Interviewer: The target is a bacterial ACT domain-containing protein, and the starting design is a 65-residue minibinder.

Target: MYSPDIAHAKSRRLLTLELLVGPLAICRLPSDAAIPTWASGGPLLAIVRTKGELSITCAEELMPPTLDASRDWRALALRGPFDHGLVGVLLEVAEPLARAKVSIMPIATYDTDYVLVRTMQLPLAVATLRAAGHTVLADAPLPGRTSVTSPL

Starting design: LKEYFFIPYLDRRGRVIIPVYDEETNEPVKQLAVPGYTRAAWERLMDDPRFLGFLSRIVLRGLAQ

How does the binder sit?

Designer: Its first strand pairs with the target's strand from Thr146 to Ser150, backed by its second helix. Its first helix meets the target's Asp139 to Pro143 loop, while its sheet covers target Met120, Pro123 and Leu124. All structures here, and all verdicts on binding, are computed rather than measured.

Interviewer: The first trial combines p.Leu1Gln, p.Glu23Tyr and p.Asn26Tyr. On the target, the original residues respectively contact Thr149 and Pro151, form a salt bridge with Arg145, and hydrogen-bond to the Ala100 backbone while touching Leu124. Is this variant predicted to bind better?

Designer: No, far worse, with no reliable placement. Bulky tyrosines may disrupt the binder loop's polar contacts, but no single substitution can be blamed. The starting design stays the current lead.

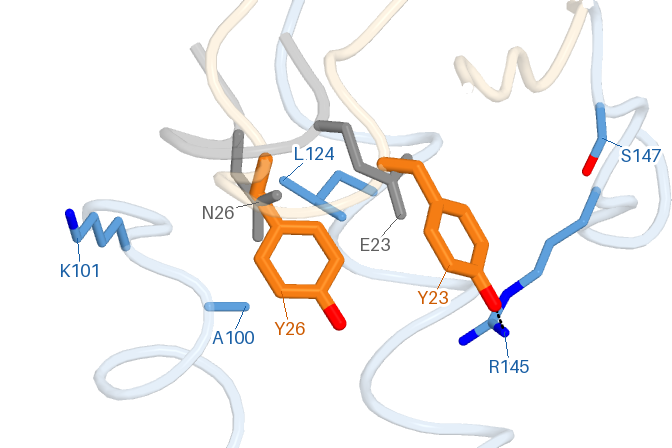
Substitutions p.Asn26Tyr and p.Glu23Tyr near target Ala100, Leu124 and Arg145, with old side chains gray, new ones orange and target residues blue. Only one of the repeated predictions is pictured each time, with dashes for its possible hydrogen bonds; only those that persist from model to model count as bonds in the text.

Interviewer: Binder Lys2 pairs backbones with target Ser150, and binder Met46 lies against target Pro141, Leu142 and Pro143. Are p.Lys2Leu and p.Met46Phe harmful or helpful?

Designer: Helpful, by prediction, and both enter the current lead. Leucine keeps the pairing and adds contact with target Leu152. Phenylalanine keeps methionine's partners, and its flat face may suit the proline rings. Either could explain the gain.

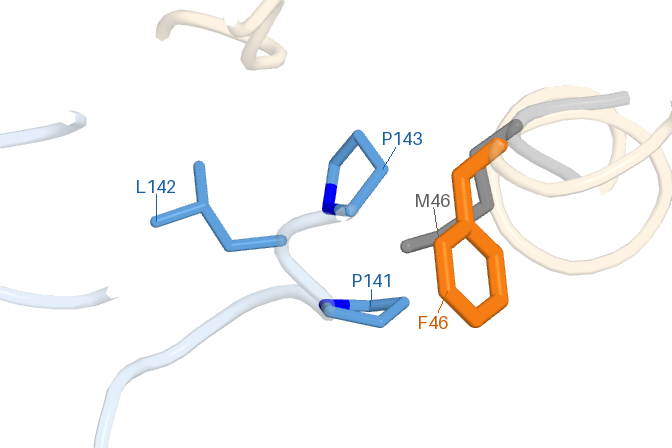
Substitution p.Met46Phe beside target Pro141, Leu142 and Pro143.

Interviewer: Pro19, in the binder's second strand, rests on target Pro123. How would binding shift with p.Pro19Trp?

Designer: It is predicted to strengthen, so this becomes the current lead. Tryptophan reaches target Met120 as well as Pro123. Covering more nonpolar surface probably pays, even though binder Glu23 loses its salt bridge.

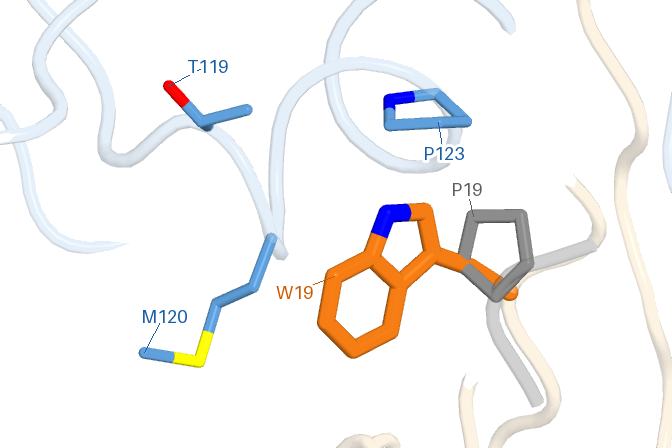
Substitution p.Pro19Trp beside target Thr119, Met120 and Pro123.

Interviewer: Binder Tyr4 pairs backbones with target Val148 and leans on Ser150, while binder Pro28 touches target Met120. Tell me if p.Tyr4Ala with p.Pro28Lys compromises binding.

Designer: Yes, severely in the prediction, which finds no dependable arrangement. Alanine can still pair backbones, so lost ring packing or a loosened binder loop seems a likelier cause.

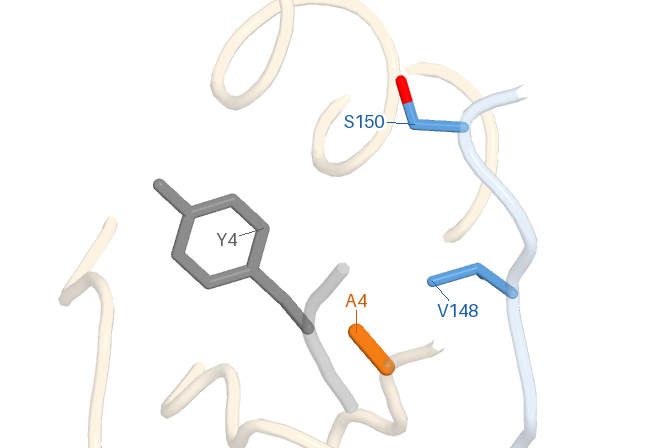
Substitution p.Tyr4Ala beside target Val148 and Ser150.

Interviewer: Next come p.Pro28Phe, at that same loop position, and p.Leu60Ile, where the binder's second helix meets target Val148 and Ser150. Is this the better predicted binder?

Designer: No, it is much worse. Phenylalanine still contacts target Met120, but isoleucine only grazes Val148, Thr149 and Pro151. Binder Phe46 also loses target Leu142, although the salt bridge returns. Isoleucine branches closer to the backbone, which may spoil the fit.

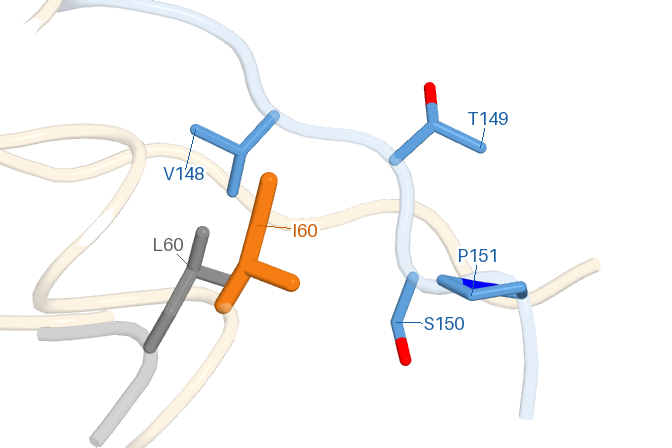
Substitution p.Leu60Ile beside target Val148 to Pro151.

Interviewer: In the current lead, binder Arg12 brushes target Val21, binder Gln31 has no stable contact, and binder Phe46 covers target Pro141 to Pro143. Do p.Arg12Ser, p.Gln31Met and p.Phe46Tyr hurt or help?

Designer: They are predicted to help, and all three are carried forward. Neither serine nor methionine holds a contact, and tyrosine keeps both target prolines but loses Leu142. The contacts don't explain the gain.

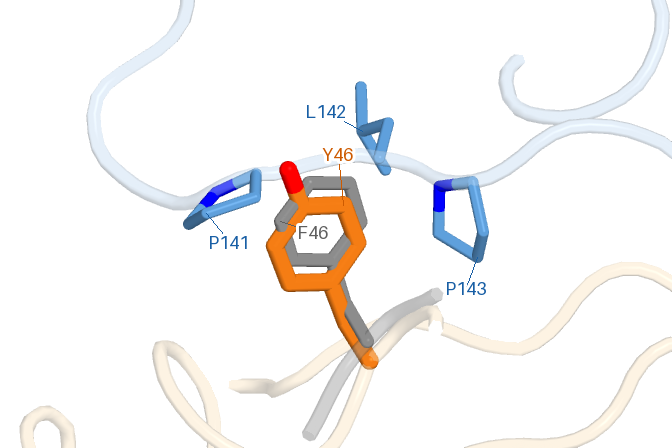
Substitution p.Phe46Tyr beside target Pro141, Leu142 and Pro143.

Interviewer: Binder Tyr46 now lies on those prolines, and binder Val59 and Leu60 share target Val148. What would p.Tyr46Asp, p.Val59Ile and p.Leu60Met do to binding?

Designer: It would likely weaken greatly, and the binder's position becomes uncertain. Aspartate puts a charge where a ring covered nonpolar surface, though the reshaped second-helix side chains may matter too.

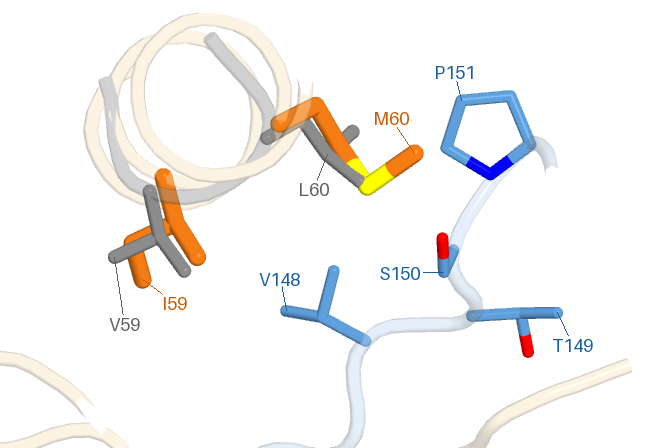
Substitutions p.Leu60Met and p.Val59Ile beside target Val148 to Pro151.

Interviewer: Along the binder's first strand, Glu3 hydrogen-bonds to target Thr149, Phe6 contacts target Thr146 and Val148, and Tyr9 touches target Pro123 and Leu142. Tell me whether p.Glu3Met, p.Phe6Ser and p.Tyr9Phe compromise binding.

Designer: Yes, heavily, according to a prediction that yields no trustworthy complex. Losing the ring at binder position 6 is a plausible cause, but the other substitutions also remove hydrogen-bonding groups.

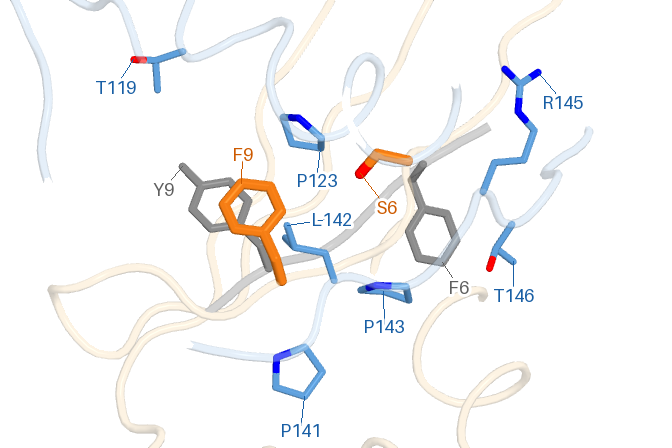
Substitutions p.Phe6Ser and p.Tyr9Phe, laid onto the current lead's pose, near target Pro123, Leu142 and Thr146.

Interviewer: Binder Phe5 sits against target Leu124 and Arg145, binder Pro28 against target Met120, and binder Leu52 just reaches target Thr146. Do p.Phe5Trp, p.Pro28Arg and p.Leu52Tyr make a better predicted binder?

Designer: No, a far poorer one, without a convincing placement. All three side chains grow, so crowding is possible. Every replacement of binder Pro28 has fared badly, though never as a lone substitution.

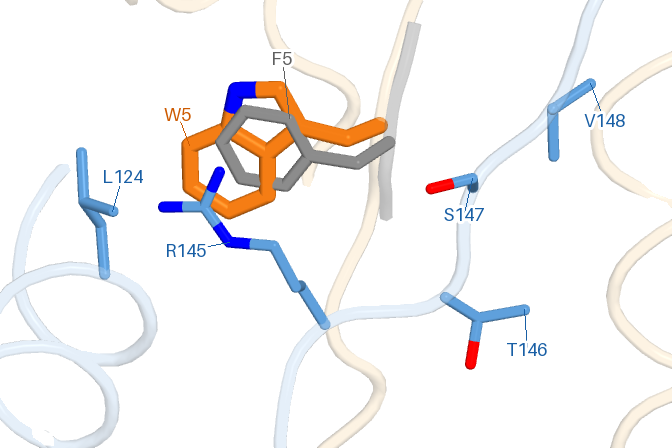
Substitution p.Phe5Trp, laid onto the current lead's pose, near target Leu124 and Arg145.

Interviewer: Binder Thr25 skims target Lys101, and binder Arg39 hydrogen-bonds to the backbone of target Asp139 while touching Ala140. Are p.Thr25Ile and p.Arg39Phe harmful or helpful?

Designer: Very harmful, as modelled. Isoleucine remains marginal. Phenylalanine contacts target Ala140 and Pro141 but cannot make the hydrogen bond, and binder Trp19 loses target Pro123. This end of the target loop may need a donor.

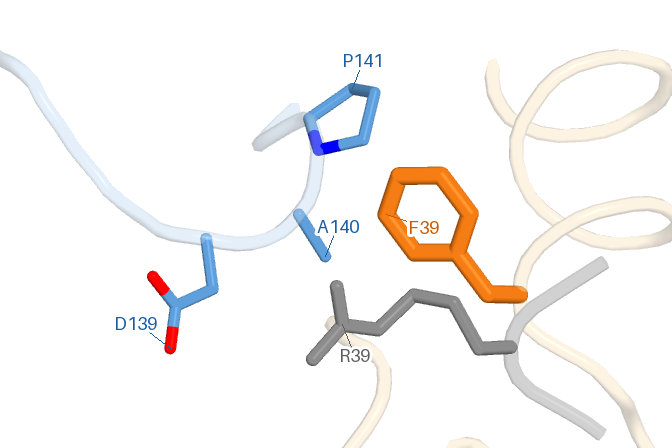
Substitution p.Arg39Phe beside target Asp139, Ala140 and Pro141.

Interviewer: Binder Tyr21 hydrogen-bonds to the backbone of target Met120 and touches Leu124, while binder Leu52 is barely in reach of target Thr146. How would binding shift with p.Tyr21His and p.Leu52Val?

Designer: It is expected to weaken sharply. Histidine keeps target Leu124 but loses the hydrogen bond, perhaps for lack of length. Valine settles onto target Thr146, and target Val148 gains binder Tyr4 but loses Val59 and Leu60, suggesting a shifted helix.

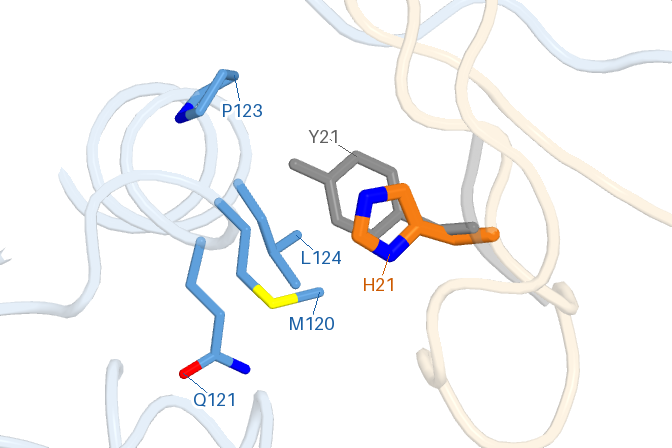
Substitution p.Tyr21His beside target Met120, Pro123 and Leu124.

Interviewer: Binder Glu3 bonds to target Thr149, and binder Phe5 spans target Leu124 and Arg145. Tell me if p.Glu3Met with p.Phe5Ser compromises binding.

Designer: Yes, the predicted loss is large. Methionine touches target Thr149 without the hydrogen bond, and serine bonds to Arg145 but gives up Leu124. Binder Glu23 and Asn26 gain hydrogen bonds to target Ser147 and Arg145 respectively, yet these apparently cannot make up for the losses.

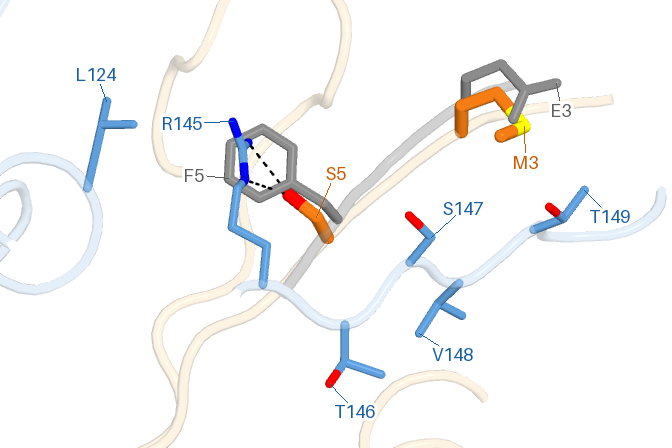
Substitutions p.Phe5Ser and p.Glu3Met beside target Leu124, Arg145 and Thr149.

Interviewer: Now p.Tyr21Asn replaces the ring reaching target Met120 and Leu124, and p.Ser56Asp replaces a serine lightly touching target Thr146 and Val148. Is this variant predicted to be better?

Designer: No, far worse, with no settled binding mode. Asparagine, like histidine, may be too short for tyrosine's hydrogen bond, and a charge beside target Val148 could also cost.

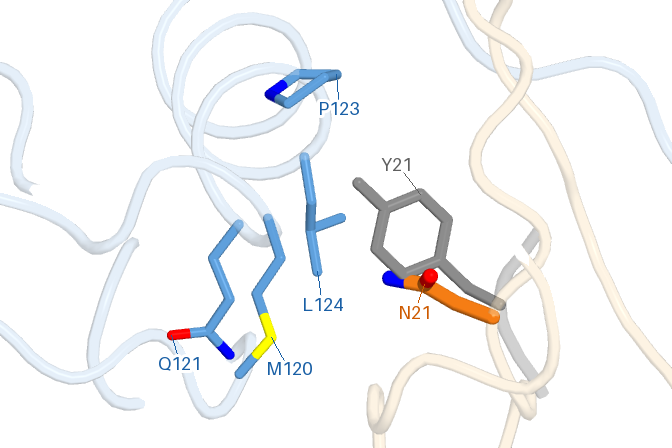
Substitution p.Tyr21Asn, laid onto the current lead's pose, near target Met120 and Leu124.

Interviewer: Binder Pro8 meets target Pro143, binder Glu23 grazes target Arg145 and Ser147, and binder Leu60 contacts target Val148 and Ser150. Do p.Pro8Glu, p.Glu23Asp and p.Leu60Val harm or help?

Designer: They are predicted to do great harm, leaving the placement unresolved. Glutamate puts charge at a nonpolar contact, and valine may lack leucine's reach, but their effects can't be separated.

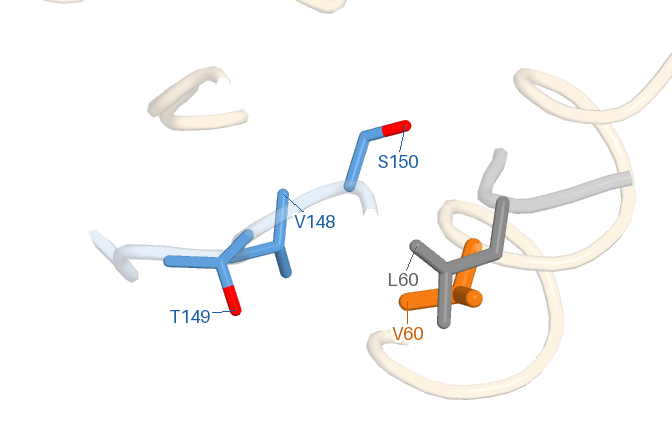
Substitution p.Leu60Val beside target Val148, Thr149 and Ser150.

Interviewer: Binder Glu24 brushes target Lys101, and binder Tyr46 covers target Pro141 and Pro143. Where would p.Glu24Arg and p.Tyr46Arg take binding?

Designer: It would probably fall a long way. Binder Arg24 remains peripheral, and Arg46 hardly reaches target Pro141 and Leu142. Binder Trp42 loses its hydrogen bond to target Pro141, Glu43 its contact there, and Ile7 its contact with target Gly144. As with aspartate, charge at position 46 seems ill suited to this loop.

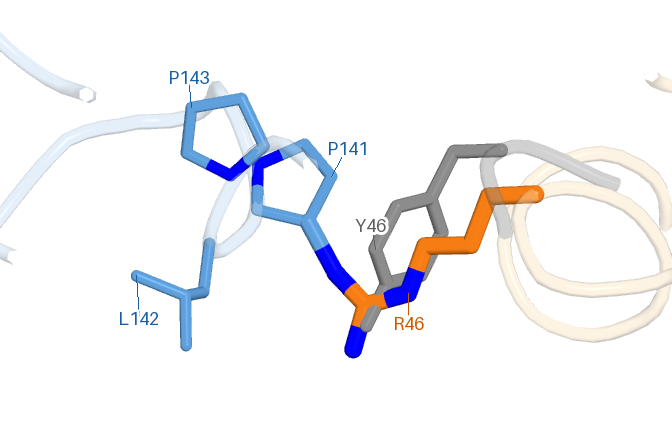
Substitution p.Tyr46Arg beside target Pro141, Leu142 and Pro143.

Interviewer: Binder Ile7 nestles among target Pro123, Leu124, Gly144 and Arg145. Tell me if p.Ile7Leu compromises binding.

Designer: Yes, it is predicted to be worse. Leucine keeps those partners and adds target Ala127, so the contacts don't account for it. Isoleucine's shape and greater preference for strands may matter.

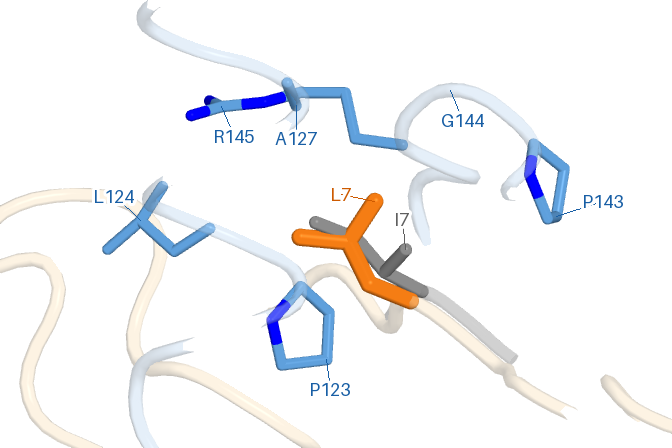
Substitution p.Ile7Leu among target Pro123, Leu124, Ala127, Gly144 and Arg145.

Interviewer: Which design is best overall?

Designer: The current lead, carrying p.Lys2Leu, p.Arg12Ser, p.Pro19Trp, p.Gln31Met and p.Met46Tyr. It is predicted to bind far better than the start, with a confidently modelled interface.

Final design: LLEYFFIPYLDSRGRVIIWVYDEETNEPVKMLAVPGYTRAAWERLYDDPRFLGFLSRIVLRGLAQ

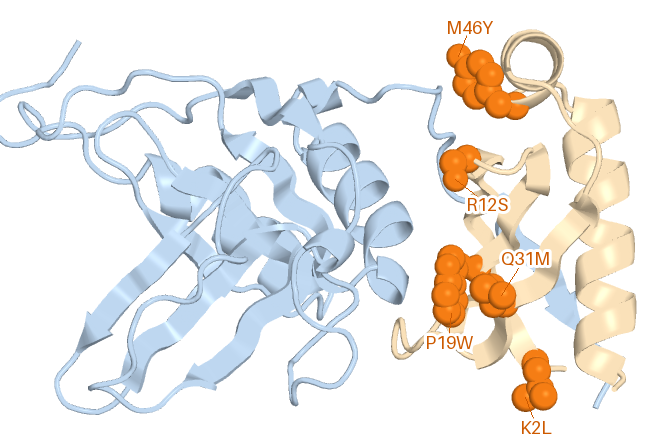
The final complex, with the target pale blue, the binder pale orange and side chains that differ from the start as orange spheres.

Interviewer: What does this target want from a binder?

Designer: The predictions favor a strand that pairs with target Thr146, Val148 and Ser150, with rings at binder positions 4 to 6 and isoleucine at 7. They favor tryptophan at binder position 19 over target Met120 and Pro123, and an aromatic at 46 against the target's loop prolines. Binder Tyr21, Arg39 and Trp42 supply hydrogen bonds to the target backbone, and Pro28 and Leu60 appear worth keeping.

They disfavor charge at binder position 46, shorter side chains at 21, and trading ring packing for polar contacts. Only the preferences at positions 7 and 19 rest on single substitutions, so the others are more tentative.